# Side-chain swaps in a nanobody against an Hpt domain protein

Target, an Hpt domain-containing protein from Myxococcia: MSERKPPIRSTQEDVPDLVQAIDRFVIGLAERIDAIQDAELQASLAELGRLAGALAGDADRLGYPGLALVARNAVSASTDGKRDAVQDAVVELTEIAQRVRQGHRGAA

Starting nanobody (VHH): QVQLVESGGGLVQPRGSLRLSCAASGFTSSGYPMSWYRQAPGKEREMVSTIGGFLGTTNYSDSVKGRFTISRDNAKNTVYLHMNSLKPEDTAVYYCNARASKLRPWGQGTQVTVSS

In silico complex, binder last:
Amino acid sequence: MSERKPPIRSTQEDVPDLVQAIDRFVIGLAERIDAIQDAELQASLAELGRLAGALAGDADRLGYPGLALVARNAVSASTDGKRDAVQDAVVELTEIAQRVRQGHRGAA
Amino acid sequence: QVQLVESGGGLVQPRGSLRLSCAASGFTSSGYPMSWYRQAPGKEREMVSTIGGFLGTTNYSDSVKGRFTISRDNAKNTVYLHMNSLKPEDTAVYYCNARASKLRPWGQGTQVTVSS
Repeated sequence: MSERKPPIRSTQEDVPDLVQAIDRFVIGLAERIDAIQDAELQASLAELGRLAGALAGDADRLGYPGLALVARNAVSASTDGKRDAVQDAVVELTEIAQRVRQGHRGAA
Repeated sequence: QVQLVESGGGLVQPRGSLRLSCAASGFTSSGYPMSWYRQAPGKEREMVSTIGGFLGTTNYSDSVKGRFTISRDNAKNTVYLHMNSLKPEDTAVYYCNARASKLRPWGQGTQVTVSS
């Protein structure tokens, strides 16, 4: 039986002023990850870095430090032009995004 | 073990139809982009179609737009390529690829032959 990694919840989920922003961030996360995946498929490393950088900033602000870290790793890999590292980072971003979506309460 | 297995190829008449399947095992493909490529003898491998990881946005090469449809069934861990209005120029080995693992698996391919 495969071991599933746990869902990821925001470290800011109990801050009333952030509840709506976190909800919108998680609802929009699928589109942002798909765009990053598309940029990687097209080898558009500058666009990938821009998208991942914006994601990292939002993730930090909204209490997803693990997601922010992997997004910053994608930025660094794209800046360095290291295709294998970019591919690896996008796979990890996808995994963490799935866990974030699984962990979100009150989506919708 | 991480594996992709293509099936559904064969010999078909022009303007015929085929459905290719790509069954994934050893990993979960949902959330990750999946792609079909093809390679005819003496030609470079070319992208045919992709389906996005979360939203399922589809893309097609110009040579197959309007004739081929990519789809996925996450419950079956399987991606399909529905091919209609087939032409002799579509004759190739068709491969699927997943960006769902650091291994970046490819299948072994399935032969599609459209008789002239």

The site is a helical surface spanning target residues 30–42 and 84–101, where acidic side chains mix with glutamines and nonpolar patches. Numbering is sequential along each chain, not by an antibody scheme. All structures and outcomes here are computed rather than measured. Each variant is compared with the parent, the best design so far.

## 1. A100E

Binder Ala100, in CDR3, only grazes target Val91. What does glutamate do here?

The calculation disfavors it. Glu100 still just brushes Val91, and binder Arg104 loses its hydrogen bond to the backbone of target Asp84. The swap probably adds charge without a partner.

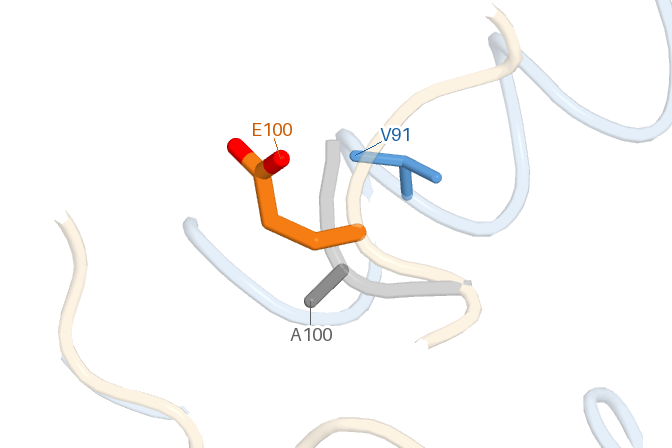
A100E beside Val91, with the old side chain gray, the new one orange and target residues blue. In every panel, a dashed line is a polar contact in that particular model; a bond that most other predictions lack is treated as absent in the text.

## 2. F54N

Binder Phe54, in CDR2, packs against target Ala30, Ile33, Thr94, Gln98 and Arg101, and its backbone hydrogen-bonds to Asp34. How does asparagine compare?

The calculation is about indifferent, so the parent stays. Asn54 packs only against Ala30 and Asp34 but adds hydrogen bonds to Asp34 and Arg101. These may offset the reduced packing and the lost bond from binder Gly53 to target Gln37.

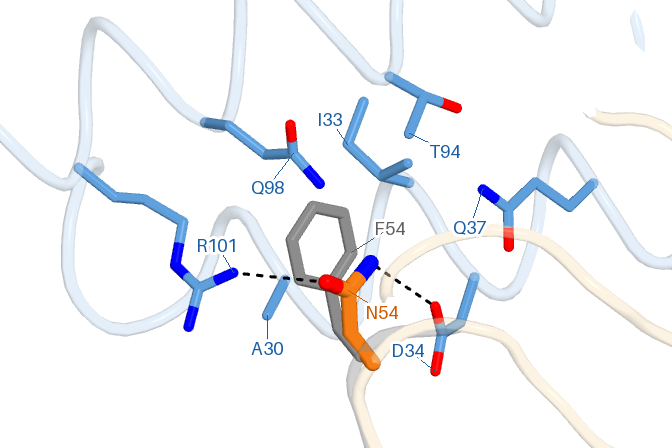
F54N among target Ala30, Ile33, Asp34, Thr94, Gln98 and Arg101.

## 3. T57K

Binder Thr57, in CDR2, has no steady contact with the target. Does lysine change anything?

This variant is favored and becomes the parent. Lys57 has no steady partner either, so contacts do not explain the gain. Longer-range attraction to the acidic surface is one possibility.

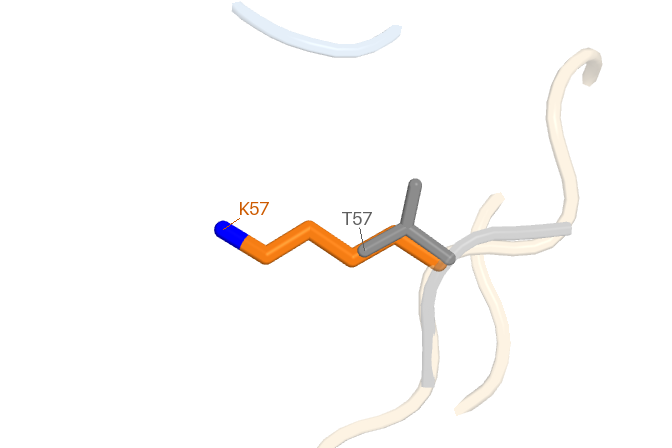
T57K, with no target residue close enough to be drawn.

## 4. G56R

Binder Gly56, in CDR2, makes only glancing contact with target Asp34. How does arginine fare?

It is disfavored. Arg56 gets no better hold on Asp34, and binder Gly53 loses its backbone hydrogen bond to target Gln37. The loop may depend on glycine's flexibility here.

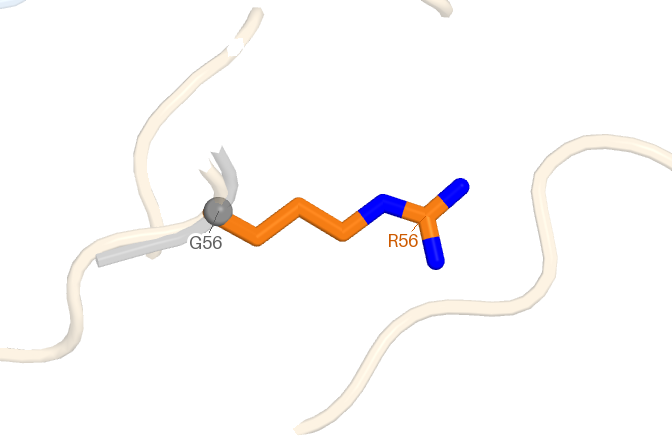
G56R, with no target residue near enough to be shown.

## 5. L55R

Binder Leu55, in CDR2, rests against target Glu31 and Asp34, with a backbone hydrogen bond to Asp34. What happens with arginine?

The calculation disfavors the swap. Arg55 keeps those contacts and adds a salt bridge to Glu31, so the contacts leave the loss unexplained.

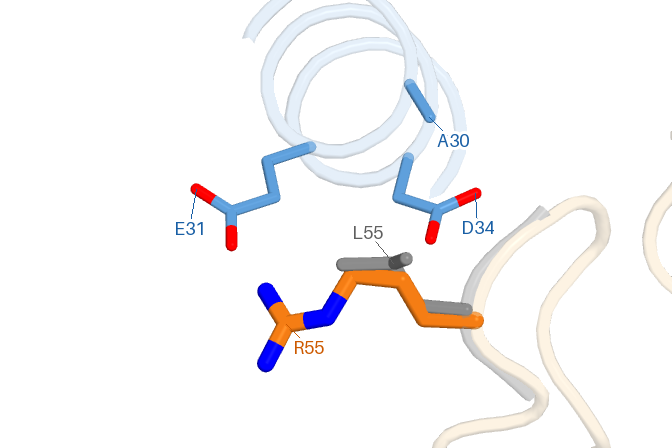
L55R beside target Ala30, Glu31 and Asp34.

## 6. F54V

In this parent, binder Phe54 packs against target Ala30, Ile33, Asp34, Thr94, Gln98 and Arg101. What is the effect of valine?

Valine is strongly disfavored. It no longer reaches Thr94, Gln98 or Arg101, and binder Ser30 loses its backbone hydrogen bond to Gln98. Unlike asparagine, valine has no polar group, so probably nothing repays the lost packing.

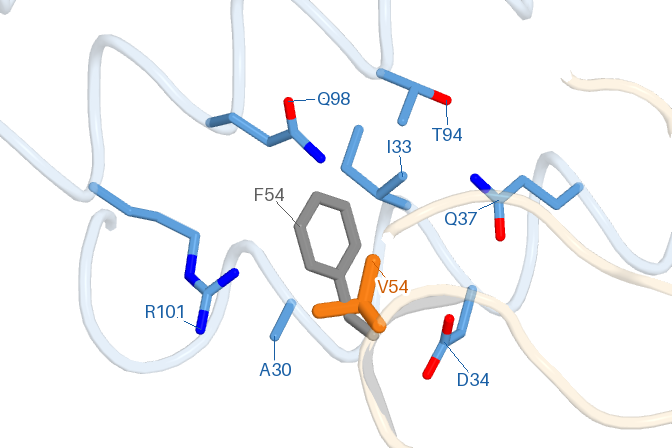
F54V among target Ala30, Ile33, Asp34, Thr94, Gln98 and Arg101.

## 7. L55Y

Binder Leu55 lies against target Glu31 and Asp34. How does tyrosine do in its place?

The calculation disfavors it heavily. Tyr55 keeps leucine's contacts, and the binder's Gly53 and Gly56 gain backbone hydrogen bonds to Asp34. However, binder Tyr32 comes off target Val91, and binder Phe54 stops packing against Asp34. The ring may shift how the loops sit.

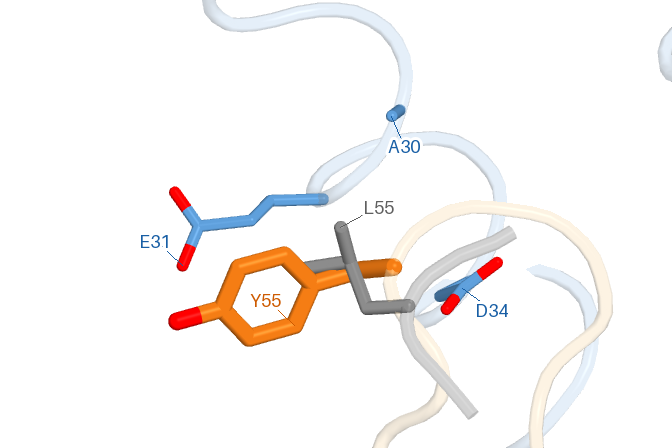
L55Y beside target Ala30, Glu31 and Asp34.

## 8. R99N

Binder Arg99, in CDR3, forms a salt bridge with target Glu40 and leans on Leu41. What follows from a swap to asparagine?

The variant is disfavored. Asn99 still touches Leu41, but this short, neutral side chain cannot make the salt bridge, which is the likely cost.

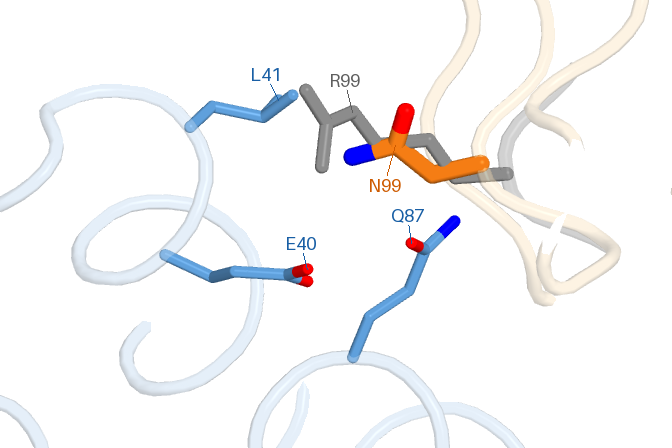
R99N near target Glu40, Leu41 and Gln87.

## 9. L55F

Binder Leu55 packs against target Glu31 and Asp34. What does phenylalanine do there?

It is disfavored, though less than tyrosine. Phe55 keeps the backbone bond to Asp34 but packs against Ala30 and Glu31 instead. Together, these variants suggest that an aromatic ring fits this spot poorly.

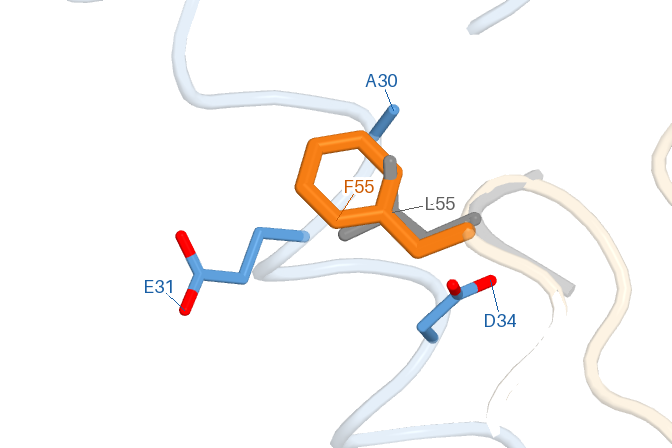
L55F beside target Ala30, Glu31 and Asp34.

## 10. G31D

Binder Gly31, in CDR1, hydrogen-bonds to target Gln37 through its backbone. How does aspartate fare?

The calculation strongly disfavors it. No reliable bound arrangement emerges, so there are no contacts to read. Crowding or added negative charge could be responsible.

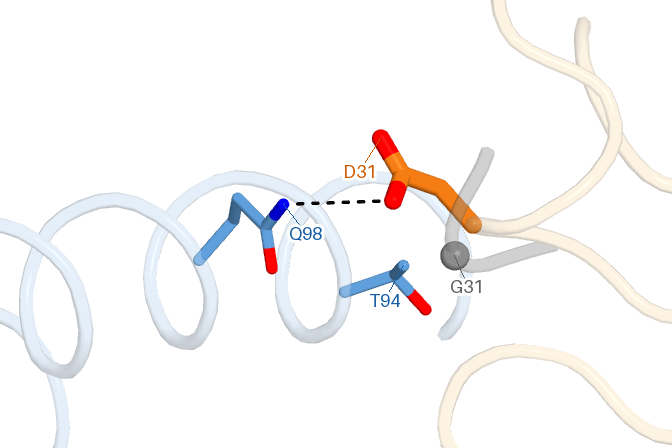
G31D near target Thr94 and Gln98.

## 11. F54Y

Binder Phe54 reaches from target Ala30, Ile33 and Asp34 across to Thr94, Gln98 and Arg101. What does tyrosine's added hydroxyl do?

This swap is strongly disfavored. Tyr54 retains the packing and adds a hydrogen bond to the Thr94 backbone. Binder Lys57 gains a salt bridge to target Asp38, while binder Tyr32 leaves target Val91. The contacts hardly explain so large a loss, though the longer side chain may fit too tightly.

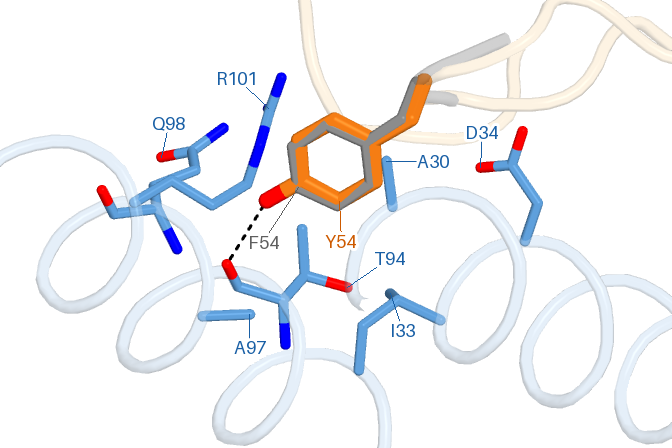
F54Y among target Ala30, Ile33, Asp34, Thr94, Ala97, Gln98 and Arg101.

## 12. G53H

The backbone of binder Gly53, in CDR2, hydrogen-bonds to target Gln37. What happens with histidine?

Histidine is heavily disfavored, and the calculation finds no dependable placement for the nanobody. With the backbone so near the target, there is probably no room for a ring.

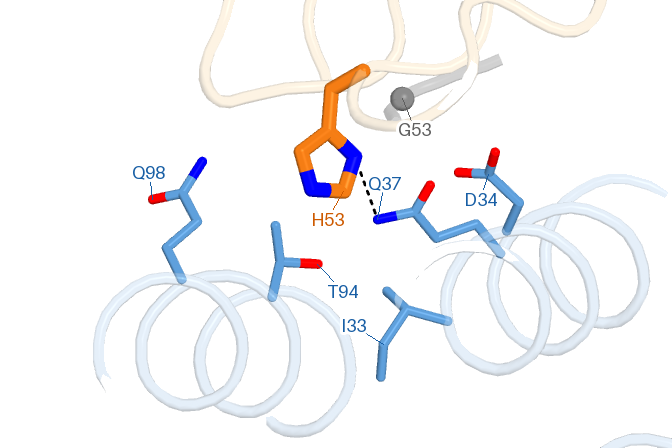
G53H near target Ile33, Asp34, Gln37, Thr94 and Gln98.

## 13. A100N

Binder Ala100 sits just within reach of target Val91. How does asparagine compare?

The calculation disfavors it. Asn100 makes the same faint contact, while the binder's Tyr32 and Lys102 stop packing against target Val91 and Asp88, respectively. As with glutamate, a larger polar side chain seems to disturb its neighbors for no return.

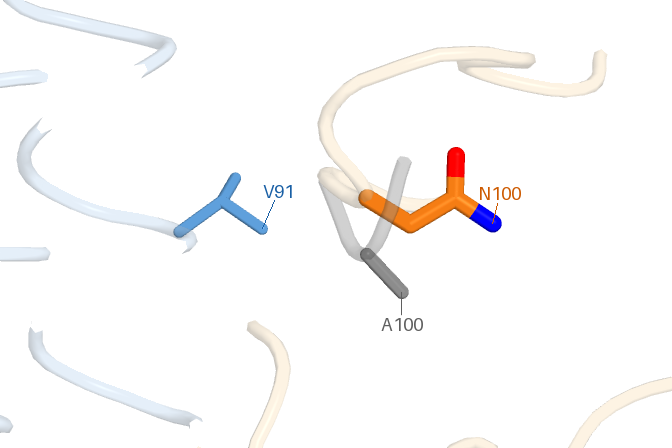
A100N beside target Val91.

## 14. G52T

Binder Gly52, in CDR2, lightly brushes target Asp34. What is the effect of threonine?

Threonine is favored, and this variant becomes the parent. Thr52 hydrogen-bonds to Asp34 and packs against Asp34 and Asp38, probably filling a gap with a well-placed hydroxyl. Binder Gly56 gains a backbone bond to Asp34, though binder Phe54 stops packing there. Binder Tyr32 trades target Val91 for packing and a hydrogen bond with Glu95.

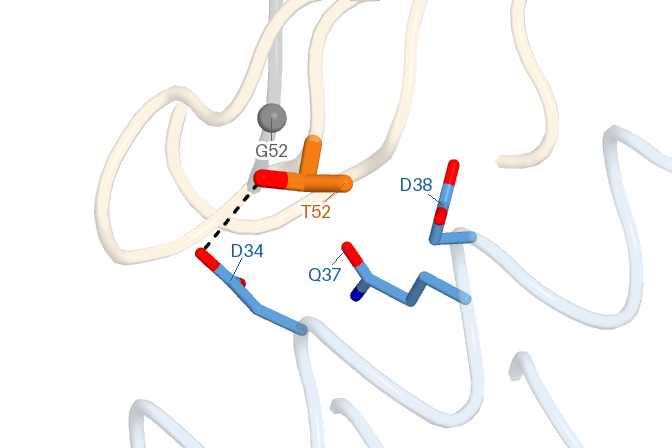
G52T beside target Asp34, Gln37 and Asp38.

## 15. P33A

Binder Pro33, in CDR1, sits against target Gln37 and Leu41. How does alanine do?

The calculation favors it, making it the new parent. Ala33 keeps the same contacts, while binder Phe54 loses touch with target Ala97 and binder Arg104 loses its bond to the Asp84 backbone. These changes do not explain the gain, but removing proline's constraint may let the loop settle.

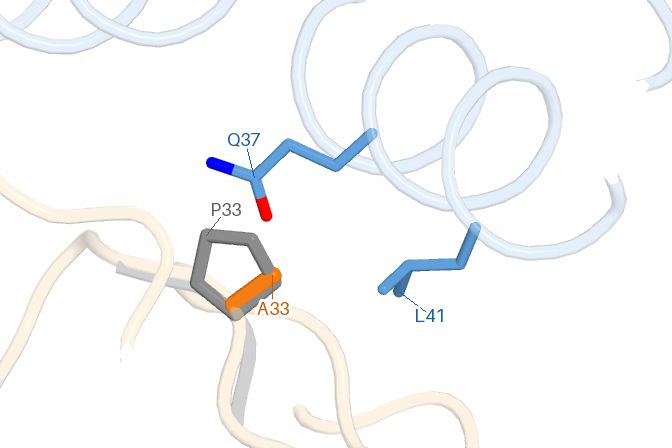
P33A beside target Gln37 and Leu41.

## 16. L55R

Binder Leu55 now packs against target Ala30 as well as Glu31 and Asp34. What does arginine do in this parent?

It is neither favored nor disfavored, and leucine stays. Arg55 matches leucine's contacts without a salt bridge, and binder Gly53 gains a backbone bond to Asp34. Since this swap was disfavored earlier, its effect appears to depend on the surrounding residues.

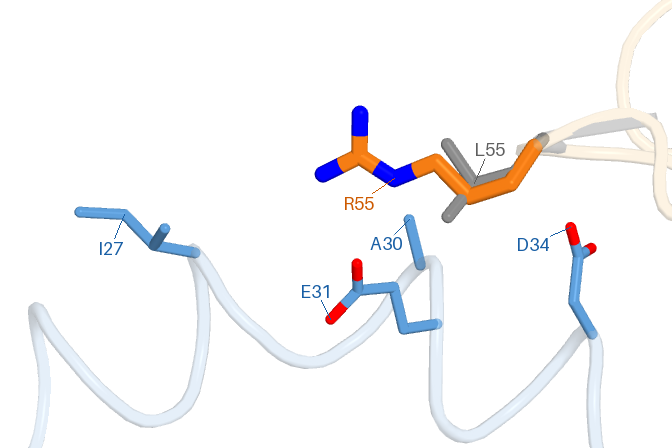
L55R beside target Ile27, Ala30, Glu31 and Asp34.

## The resulting design

The best design carries P33A+G52T+T57K. The calculation strongly favors it over the start and predicts its interface with confidence.

Its sequence: QVQLVESGGGLVQPRGSLRLSCAASGFTSSGYAMSWYRQAPGKEREMVSTITGFLGKTNYSDSVKGRFTISRDNAKNTVYLHMNSLKPEDTAVYYCNARASKLRPWGQGTQVTVSS

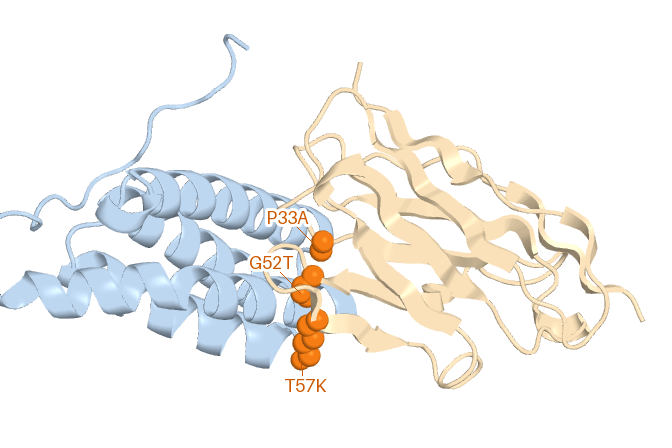
The whole final complex, with the target pale blue, the binder pale orange and the changed side chains as orange spheres.

## What this target wants from a binder

The predictions favor a CDR2 gathered around target Asp34, which hydrogen-bonds to binder Thr52 and the backbone at positions 54–56. Phenylalanine suits position 54, spanning target Ala30 and Ile33 to Thr94, Gln98 and Arg101, although asparagine did about as well in the starting design. Leucine suits 55, and glycine is preferred at 31 and 53, whose backbones bond to target Gln37. Small alanine is favored at 33, against target Leu41, and at 100.

Positive side chains meet the target's acids in the final model: binder Lys57 with Asp38, Arg99 with Glu40, and Arg104 with Asp84 and Asp88. Binder Tyr32 meets target Thr94 and Glu95, and binder Asn59 hydrogen-bonds to Asp38, though no swap tests positions 32, 59 or 104.

The predictions argue against aspartate at 31, histidine at 53, valine or tyrosine at 54, aromatic rings at 55, asparagine at 99 and larger polar residues at 100. Added positive charge is no general remedy, since arginine is disfavored at 56 and at best neutral at 55.